Designing a small binder for RhaR

The target is an archaeal protein annotated as the HTH-type transcriptional activator RhaR, and the sequence used here may be just one domain of it.

Target sequence: MKIWRPKPEAWKQVTEALKGRYVSADEKATAVLVELTPNSSFPKHKHPHVTYGLIVRGSGRYIAENGEFQLGEGDMYYIGPNEEHWLFSGENGLMLFEVLIPWREDLQNRVLKPDVE

The binder is a miniprotein of 64 residues.

Starting sequence: SIEEIMYRVMEELLAEIEDEGEREFARQIFASAIGLYKAGDVTVRNEEEARELLKDNFEFAKNI

Folding the sequences together gives this model.
Amino acid sequence: MKIWRPKPEAWKQVTEALKGRYVSADEKATAVLVELTPNSSFPKHKHPHVTYGLIVRGSGRYIAENGEFQLGEGDMYYIGPNEEHWLFSGENGLMLFEVLIPWREDLQNRVLKPDVE
Amino acid sequence: SIEEIMYRVMEELLAEIEDEGEREFARQIFASAIGLYKAGDVTVRNEEEARELLKDNFEFAKNI
């Protein structure tokens, strides 16, 4: 079992509104935790790996290929391979956890060392 | 200036991206990263650090 504990220095500021951190266990999947400031957005994009996500805190809106969806704490979602998606945070911001499959070898040098292993 | 270097490096990196949609996404991420520098949220001292910041932020952003 491996444990990653929350630490301020673990976060990367990606845009003014978005910060995140990578956690990867092995060659099967990459996990990421993302935080978006209130009333913000992250640009529309796509990627070849599929995504399983969970809204950890706050609320947001996803615009995907099949529609527009309001998501809140506890909601889970799936984003298909190369499916375009566009993310907006609500008034209380948004924290989400995602597992990306297959594993992203190109991100391994950004993965945090576990605190317990 | 460091700001001028960052805009030049941004255009160099954008030129390497063939897909129009990906290039437009990258442009938004690079512009945001330059904004972080201008706001004092990150330190950039030279061209190598500018290139590293822009590349790092784009690679991170591609997987969200």
């Amino acid at each position: 079992m491996k444990i990653w504990r929350p630490k301020p220095e673990a976060w990367k500021q990606v845009t003014e509104a978005l910060k995140g951190r990578y956690v990867s266990a092995d060659e099967k999947a990459t996990a990421v935790l993302v935080e978006l400031t209130p009333n913000s957005s992250f640009p529309k994009h796509k990627h070849p790996h599929v995504t399983y996500g969970l809204i950890v805190r706050g609320s947001g809106r996803y615009i995907a290929e099949n529609g527009e969806f309001q998501l809140g704490e506890g909601d889970m979602y799936y984003i298909g391979p190369n499916e375009e998606h566009w993310l907006f945070s609500g008034e209380n911001g948004l924290m989400l956890f995602e597992v990306l499959i297959p594993w992203r070898e190109d991100l391994q040098n950004r993965v945090l060392k576990p605190d317990v292993e | 200036s460091i700001e001028e270097i960052m805009y030049r490096v941004m255009e160099e990196l954008l030129a390497e991206i063939e897909d129009e949609g990906e290039r437009e996404f990258a442009r938004q991420i690079f512009a945001s990263a330059i904004g972080l520098y201008k706001a004092g949220d990150v330190t950039v001292r030279n061209e190598e650090e500018a290139r590293e910041l822009l590349k790092d932020n784009f690679e991170f952003a591609k997987n969200i």

The site on the target combines strands carrying V14, L18, Y22 and V32, a loop carrying F42, P43 and several histidines, and a largely charged stretch that includes R104, D106, L107 and R110. The binder meets it with its second helix, its third helix and its C-terminal residue. All structures and changes in binding described here come from computation, not from measurement. Mutations are always in the binder, and each trial is compared with the best design so far.

Trial 1 is L36Y, in the second helix, where the leucine packs on target Q13, T15 and E16. Predicted binding is much weaker, and the model cannot place the binder with confidence. The aromatic ring may be too bulky for this spot.

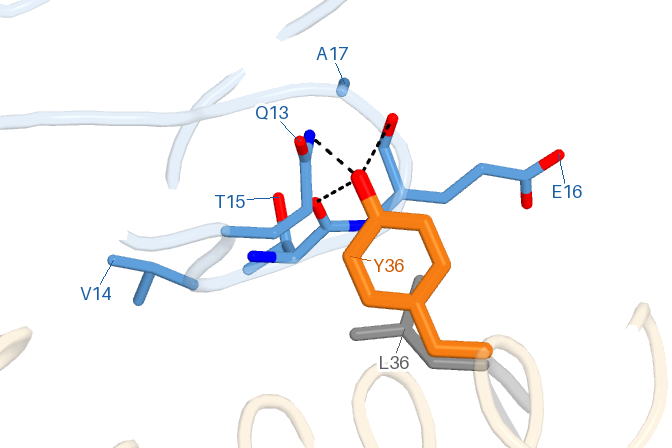
L36Y near target Q13, T15 and E16, with the old side chain gray, the new one orange and target residues blue. Each close-up shows one of several predicted models, with close polar atoms joined by dashes; the discussion ignores those that don't recur across predictions.

Trial 2, L36A, shrinks the same leucine. Predicted binding is weaker, again without a reliable pose. A methyl group probably cannot cover the surface that leucine does, so the starting design stays.

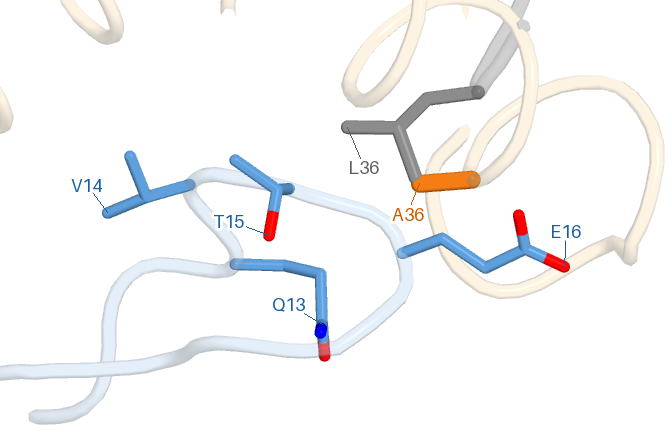
L36A beside target Q13, T15 and E16.

Trial 3 is F60Y, in the third helix. The phenylalanine packs on target K12, V14, G20, R21, Y22 and V32, and its backbone hydrogen bonds to Y22. Predicted binding is stronger, and this becomes the best design so far. The tyrosine keeps K12, V14 and Y22, leaves the others, and gains packing on target R110 and a hydrogen bond to its backbone. The added hydroxyl plausibly anchors the ring there. Binder S32 also gains a hydrogen bond to the backbone of target E16.

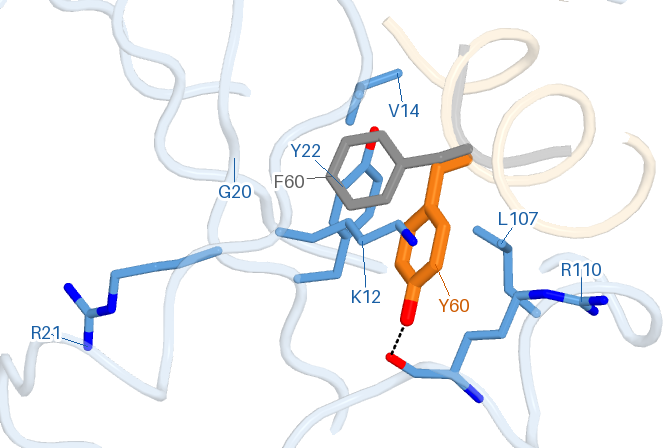
F60Y among target K12, V14, Y22 and R110.

Trial 4 combines E59L and I64L. E59, in the third helix, packs on target R110 but sits near the like charge of D106. The terminal I64 packs on target L18 and F42, while its backbone hydrogen bonds to H45, H47 and H85. Predicted binding is about the same, so neither mutation is kept. L59 packs on target D106, L107 and R110, while L64 adds Y22 and V32 but loses the bond to H45. Gains and losses may cancel.

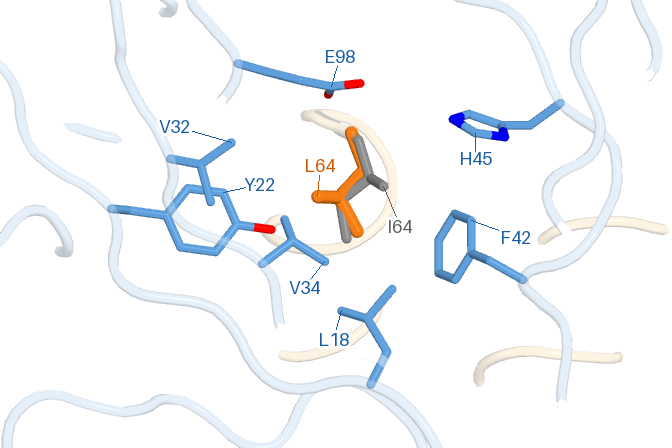
I64L near target L18, Y22, V32, F42 and H45.

Trial 5 pairs D41E, at a loop position with no lasting target contact, with Y60F, which removes the hydroxyl from the ring beside target R110. Predicted binding is weaker. E41 also stays clear of the target, while F60 loses R110 and returns toward G20 and R21. This fits trial 3 in reverse, although D41E may contribute.

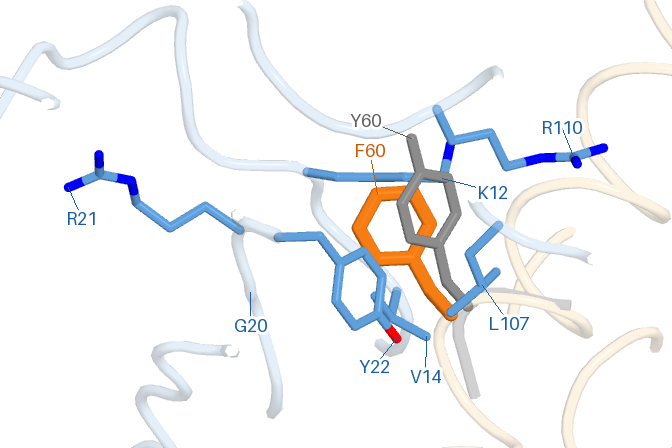
Y60F among target K12, V14, G20, R21, Y22 and R110.

Trial 6 makes E59L alone, replacing the glutamate near target D106 and R110. The result is stronger predicted binding, and L59 is carried forward with Y60. The leucine packs on target D106, L107 and R110, and binder Y60 now reaches L107 too. Exchanging charge repulsion for nonpolar contact is the likely benefit. By comparison, I64L seems to have offset this gain in trial 4.

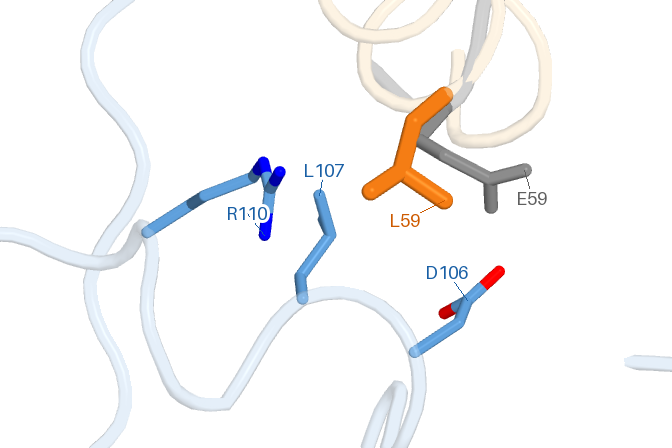
E59L against target D106, L107 and R110.

Trial 7 is N57Y. This third-helix asparagine hydrogen bonds to target K12 and to the backbone of Q13 and V14. Predicted binding turns out weaker. The tyrosine packs on Q13 and V14 but makes none of those bonds, which suggests that a small amide suits this exposed strand backbone better than a ring.

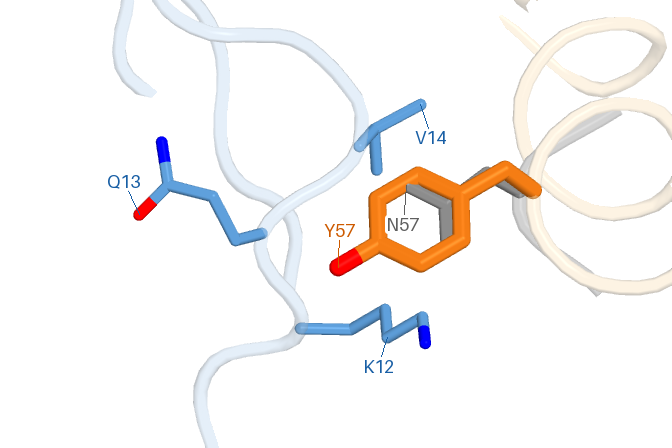
N57Y beside target K12, Q13 and V14.

Trial 8 makes D56N and A61V, both in the third helix. D56 forms a salt bridge with target R110, and A61 packs on target F42. Predicted binding is much weaker, with no dependable pose. Losing the charge or crowding F42 could each be responsible.

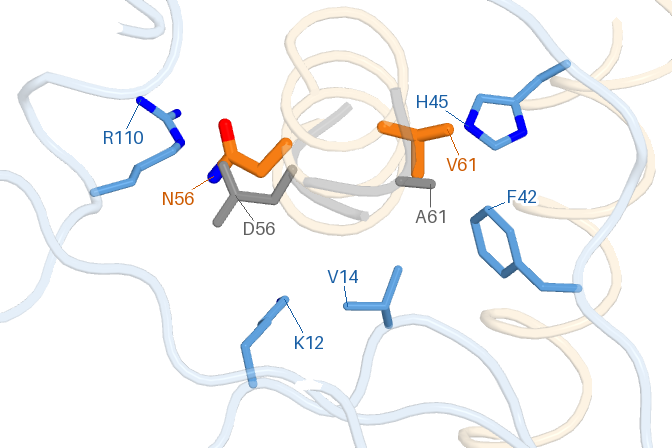
A61V and D56N overlaid on the earlier pose, near target F42 and R110.

Trial 9 joins F25Y and I64V. F25, in the second helix, packs on target F42, P43 and H45, and I64 lies against L18 and F42. The pair gives far weaker predicted binding and an uncertain placement. A hydroxyl may fit poorly at 25, or valine may underfill the space at 64.

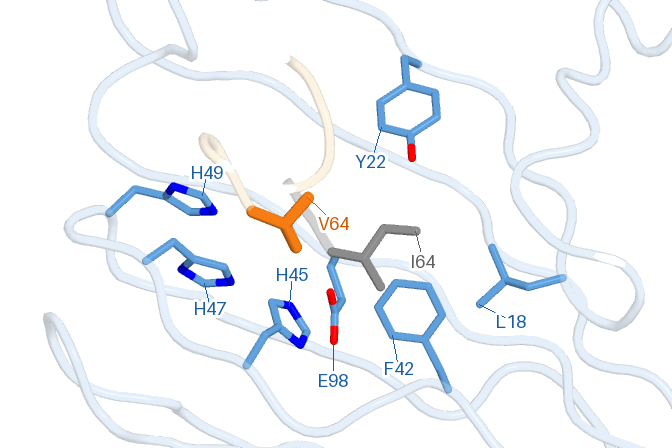
I64V overlaid on the earlier pose, near target L18, Y22 and F42.

Trial 10 tests D56F with K62R. D56 pairs with target R110, while K62, in the same helix, only grazes target H45, H47, H49 and D106. Again predicted binding is much weaker, and no clear pose emerges. Phenylalanine cannot form the salt bridge, but the effect of K62R cannot be separated out.

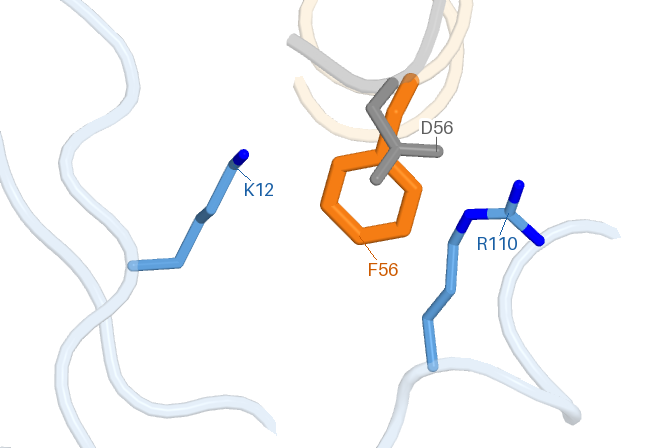
D56F overlaid on the earlier pose, near target K12 and R110.

Trial 11, L36V, returns to the leucine on target Q13, T15 and E16. Predicted binding is weaker. Valine touches the same residues, so the contacts do not explain the loss. With tyrosine and alanine also faring poorly, leucine's size and shape seem to matter, and perhaps its liking for helices as well.

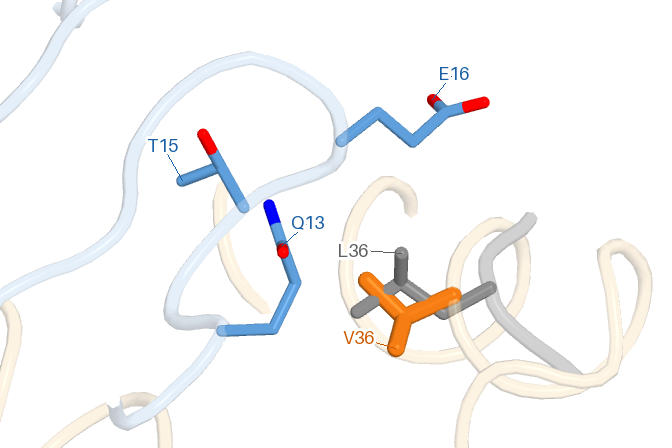
L36V against target Q13, T15 and E16.

Trial 12 is I64S, at the terminal residue that packs on target L18 and F42. Here predicted binding is far weaker, and the binder's position is unresolved. Serine offers the same backbone groups, so the loss probably reflects a need for a sizable nonpolar side chain.

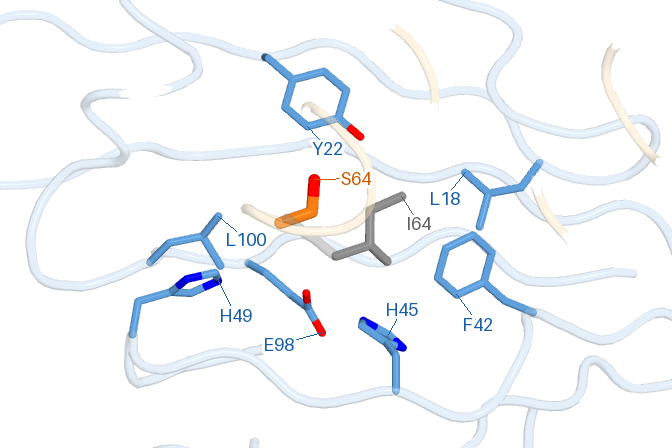
I64S overlaid on the earlier pose, near target L18, Y22 and F42.

Trial 13 combines G35K and A61F. G35, in the second helix, just brushes target E16, and A61 rests on F42. Much weaker predicted binding follows, without a trustworthy pose. Both mutations add bulk, and either could prevent a close approach.

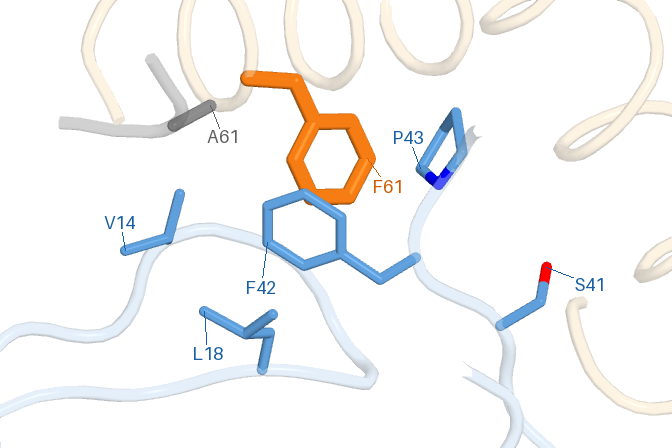
A61F near target V14, L18, F42 and P43.

Trial 14 pairs A61F, again facing target F42, with L53D, at a third-helix residue in marginal contact with target K12. Predicted binding is much weaker, and the placement is unreliable. The shared A61F is a suspect, though aspartate might also destabilize the helix.

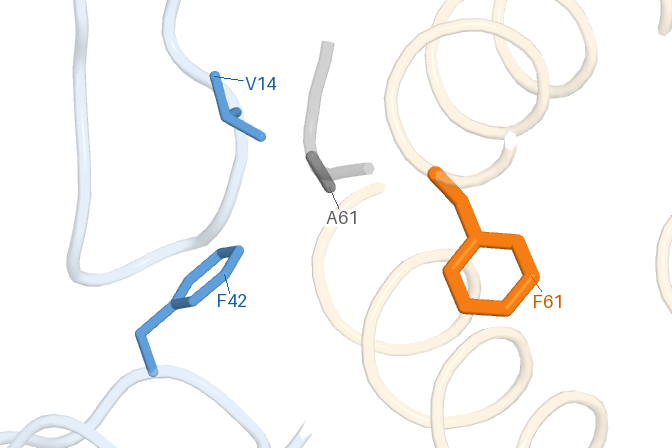
A61F overlaid on the earlier pose, between target V14 and F42.

Trial 15 makes A61L alone, enlarging the side chain against target F42. Predicted binding is far weaker, with no settled pose. This isolates position 61, which probably has little room beyond a methyl group. The same crowding could account for trials 8, 13 and 14 without clearing their other mutations.

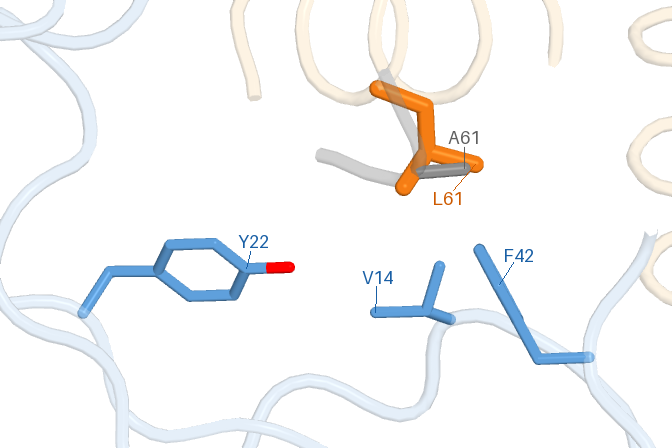
A61L overlaid on the earlier pose, near target V14, Y22 and F42.

Trial 16 makes T43E, in a loop with no persistent target contact, and L59P, at the leucine on target D106, L107 and R110. The model gives much weaker predicted binding and no convincing pose. Proline tends to break helices, making it the likelier cause, though it is not tested alone.

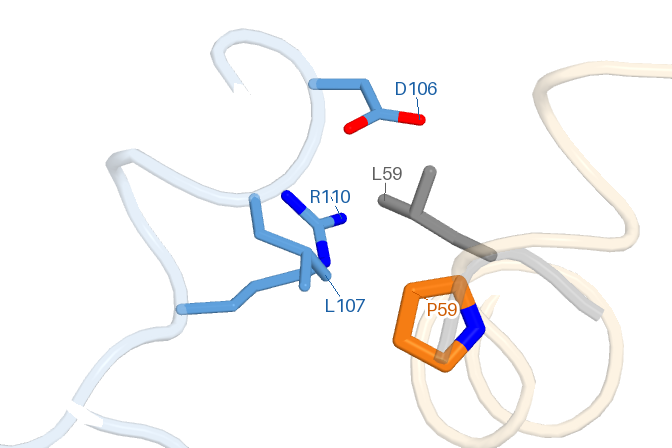
L59P overlaid on the earlier pose, near target D106, L107 and R110.

Trial 17 combines Y60F and I64L. Y60 packs on target K12, V14, Y22, L107 and R110 and hydrogen bonds to the backbone of R110, while I64 packs on L18 and F42. Predicted binding is stronger, and both mutations are kept. F60 loses that bond but retains all the packing. L64 adds target Y22 and V32 while giving up the backbone bond to H45. Binder K62 gains a salt bridge with target D106, and the backbone of binder N63 bonds to target H49.

This design differs from that of trial 4 only at position 60. Phenylalanine therefore appears preferable alongside L59 and L64, whereas tyrosine did better alongside E59 and I64. A residue's value can depend on its neighbors.

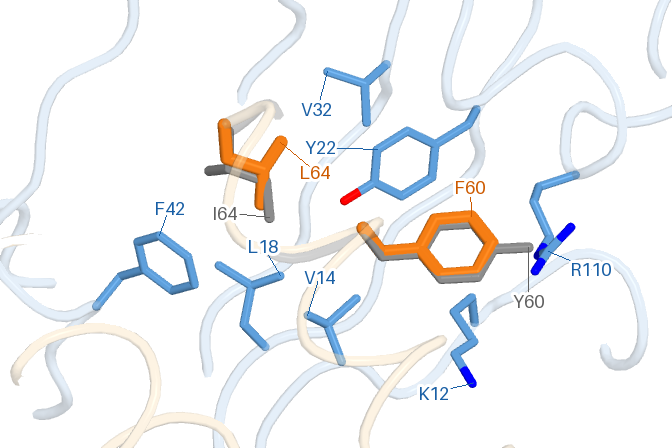
I64L and Y60F among target V14, L18, Y22, V32, F42 and R110.

Trial 18 is F60R, at the ring packed on target K12, V14, Y22, L107 and R110. Predicted binding becomes much weaker, and the pose is uncertain. Arginine probably loses the aromatic packing while bringing positive charge close to K12 and R110.

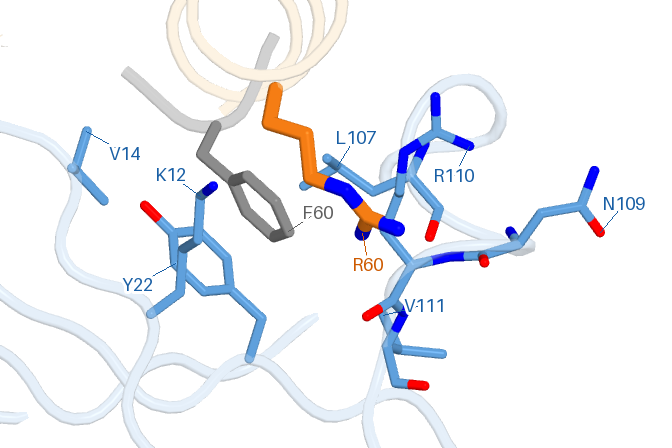
F60R overlaid on the earlier pose, among target K12, V14, Y22, L107 and R110.

The best design overall comes from trial 17. It differs from the start only by E59L and I64L, yet its predicted binding is much stronger and its interface is modelled with confidence.

Final sequence: SIEEIMYRVMEELLAEIEDEGEREFARQIFASAIGLYKAGDVTVRNEEEARELLKDNFLFAKNL

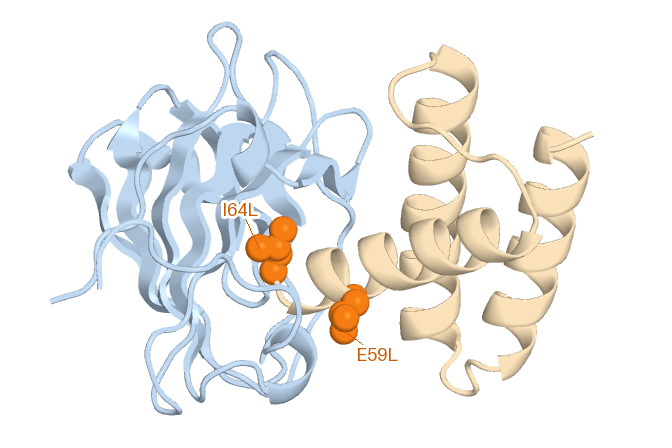
The whole final complex, with the target pale blue, the binder pale orange and the side chains that differ from the start as orange spheres.

The predictions favor a binder whose third helix and terminus fit closely against the target. Position 59 does best as leucine against target L107, with no negative charge beside D106. Position 60 needs an aromatic ring on target V14 and Y22, preferably phenylalanine when 59 and 64 are leucines. Position 61 should remain alanine against target F42, and position 64 needs leucine or isoleucine near target L18 and F42.

Around these, the predictions favor asparagine at 57 for the target's strand backbone and leucine at 36. Binder F25 and I29 cover target F42 and P43, while D56, K62 and N63 make polar contacts with target R110, D106 and R104, though none of these binder residues is tested alone. The changes to avoid are added bulk at 61, a small polar residue at 64, positive charge at 60, a ring at 57 or 36, a shorter side chain at 36 and, probably, proline within the third helix.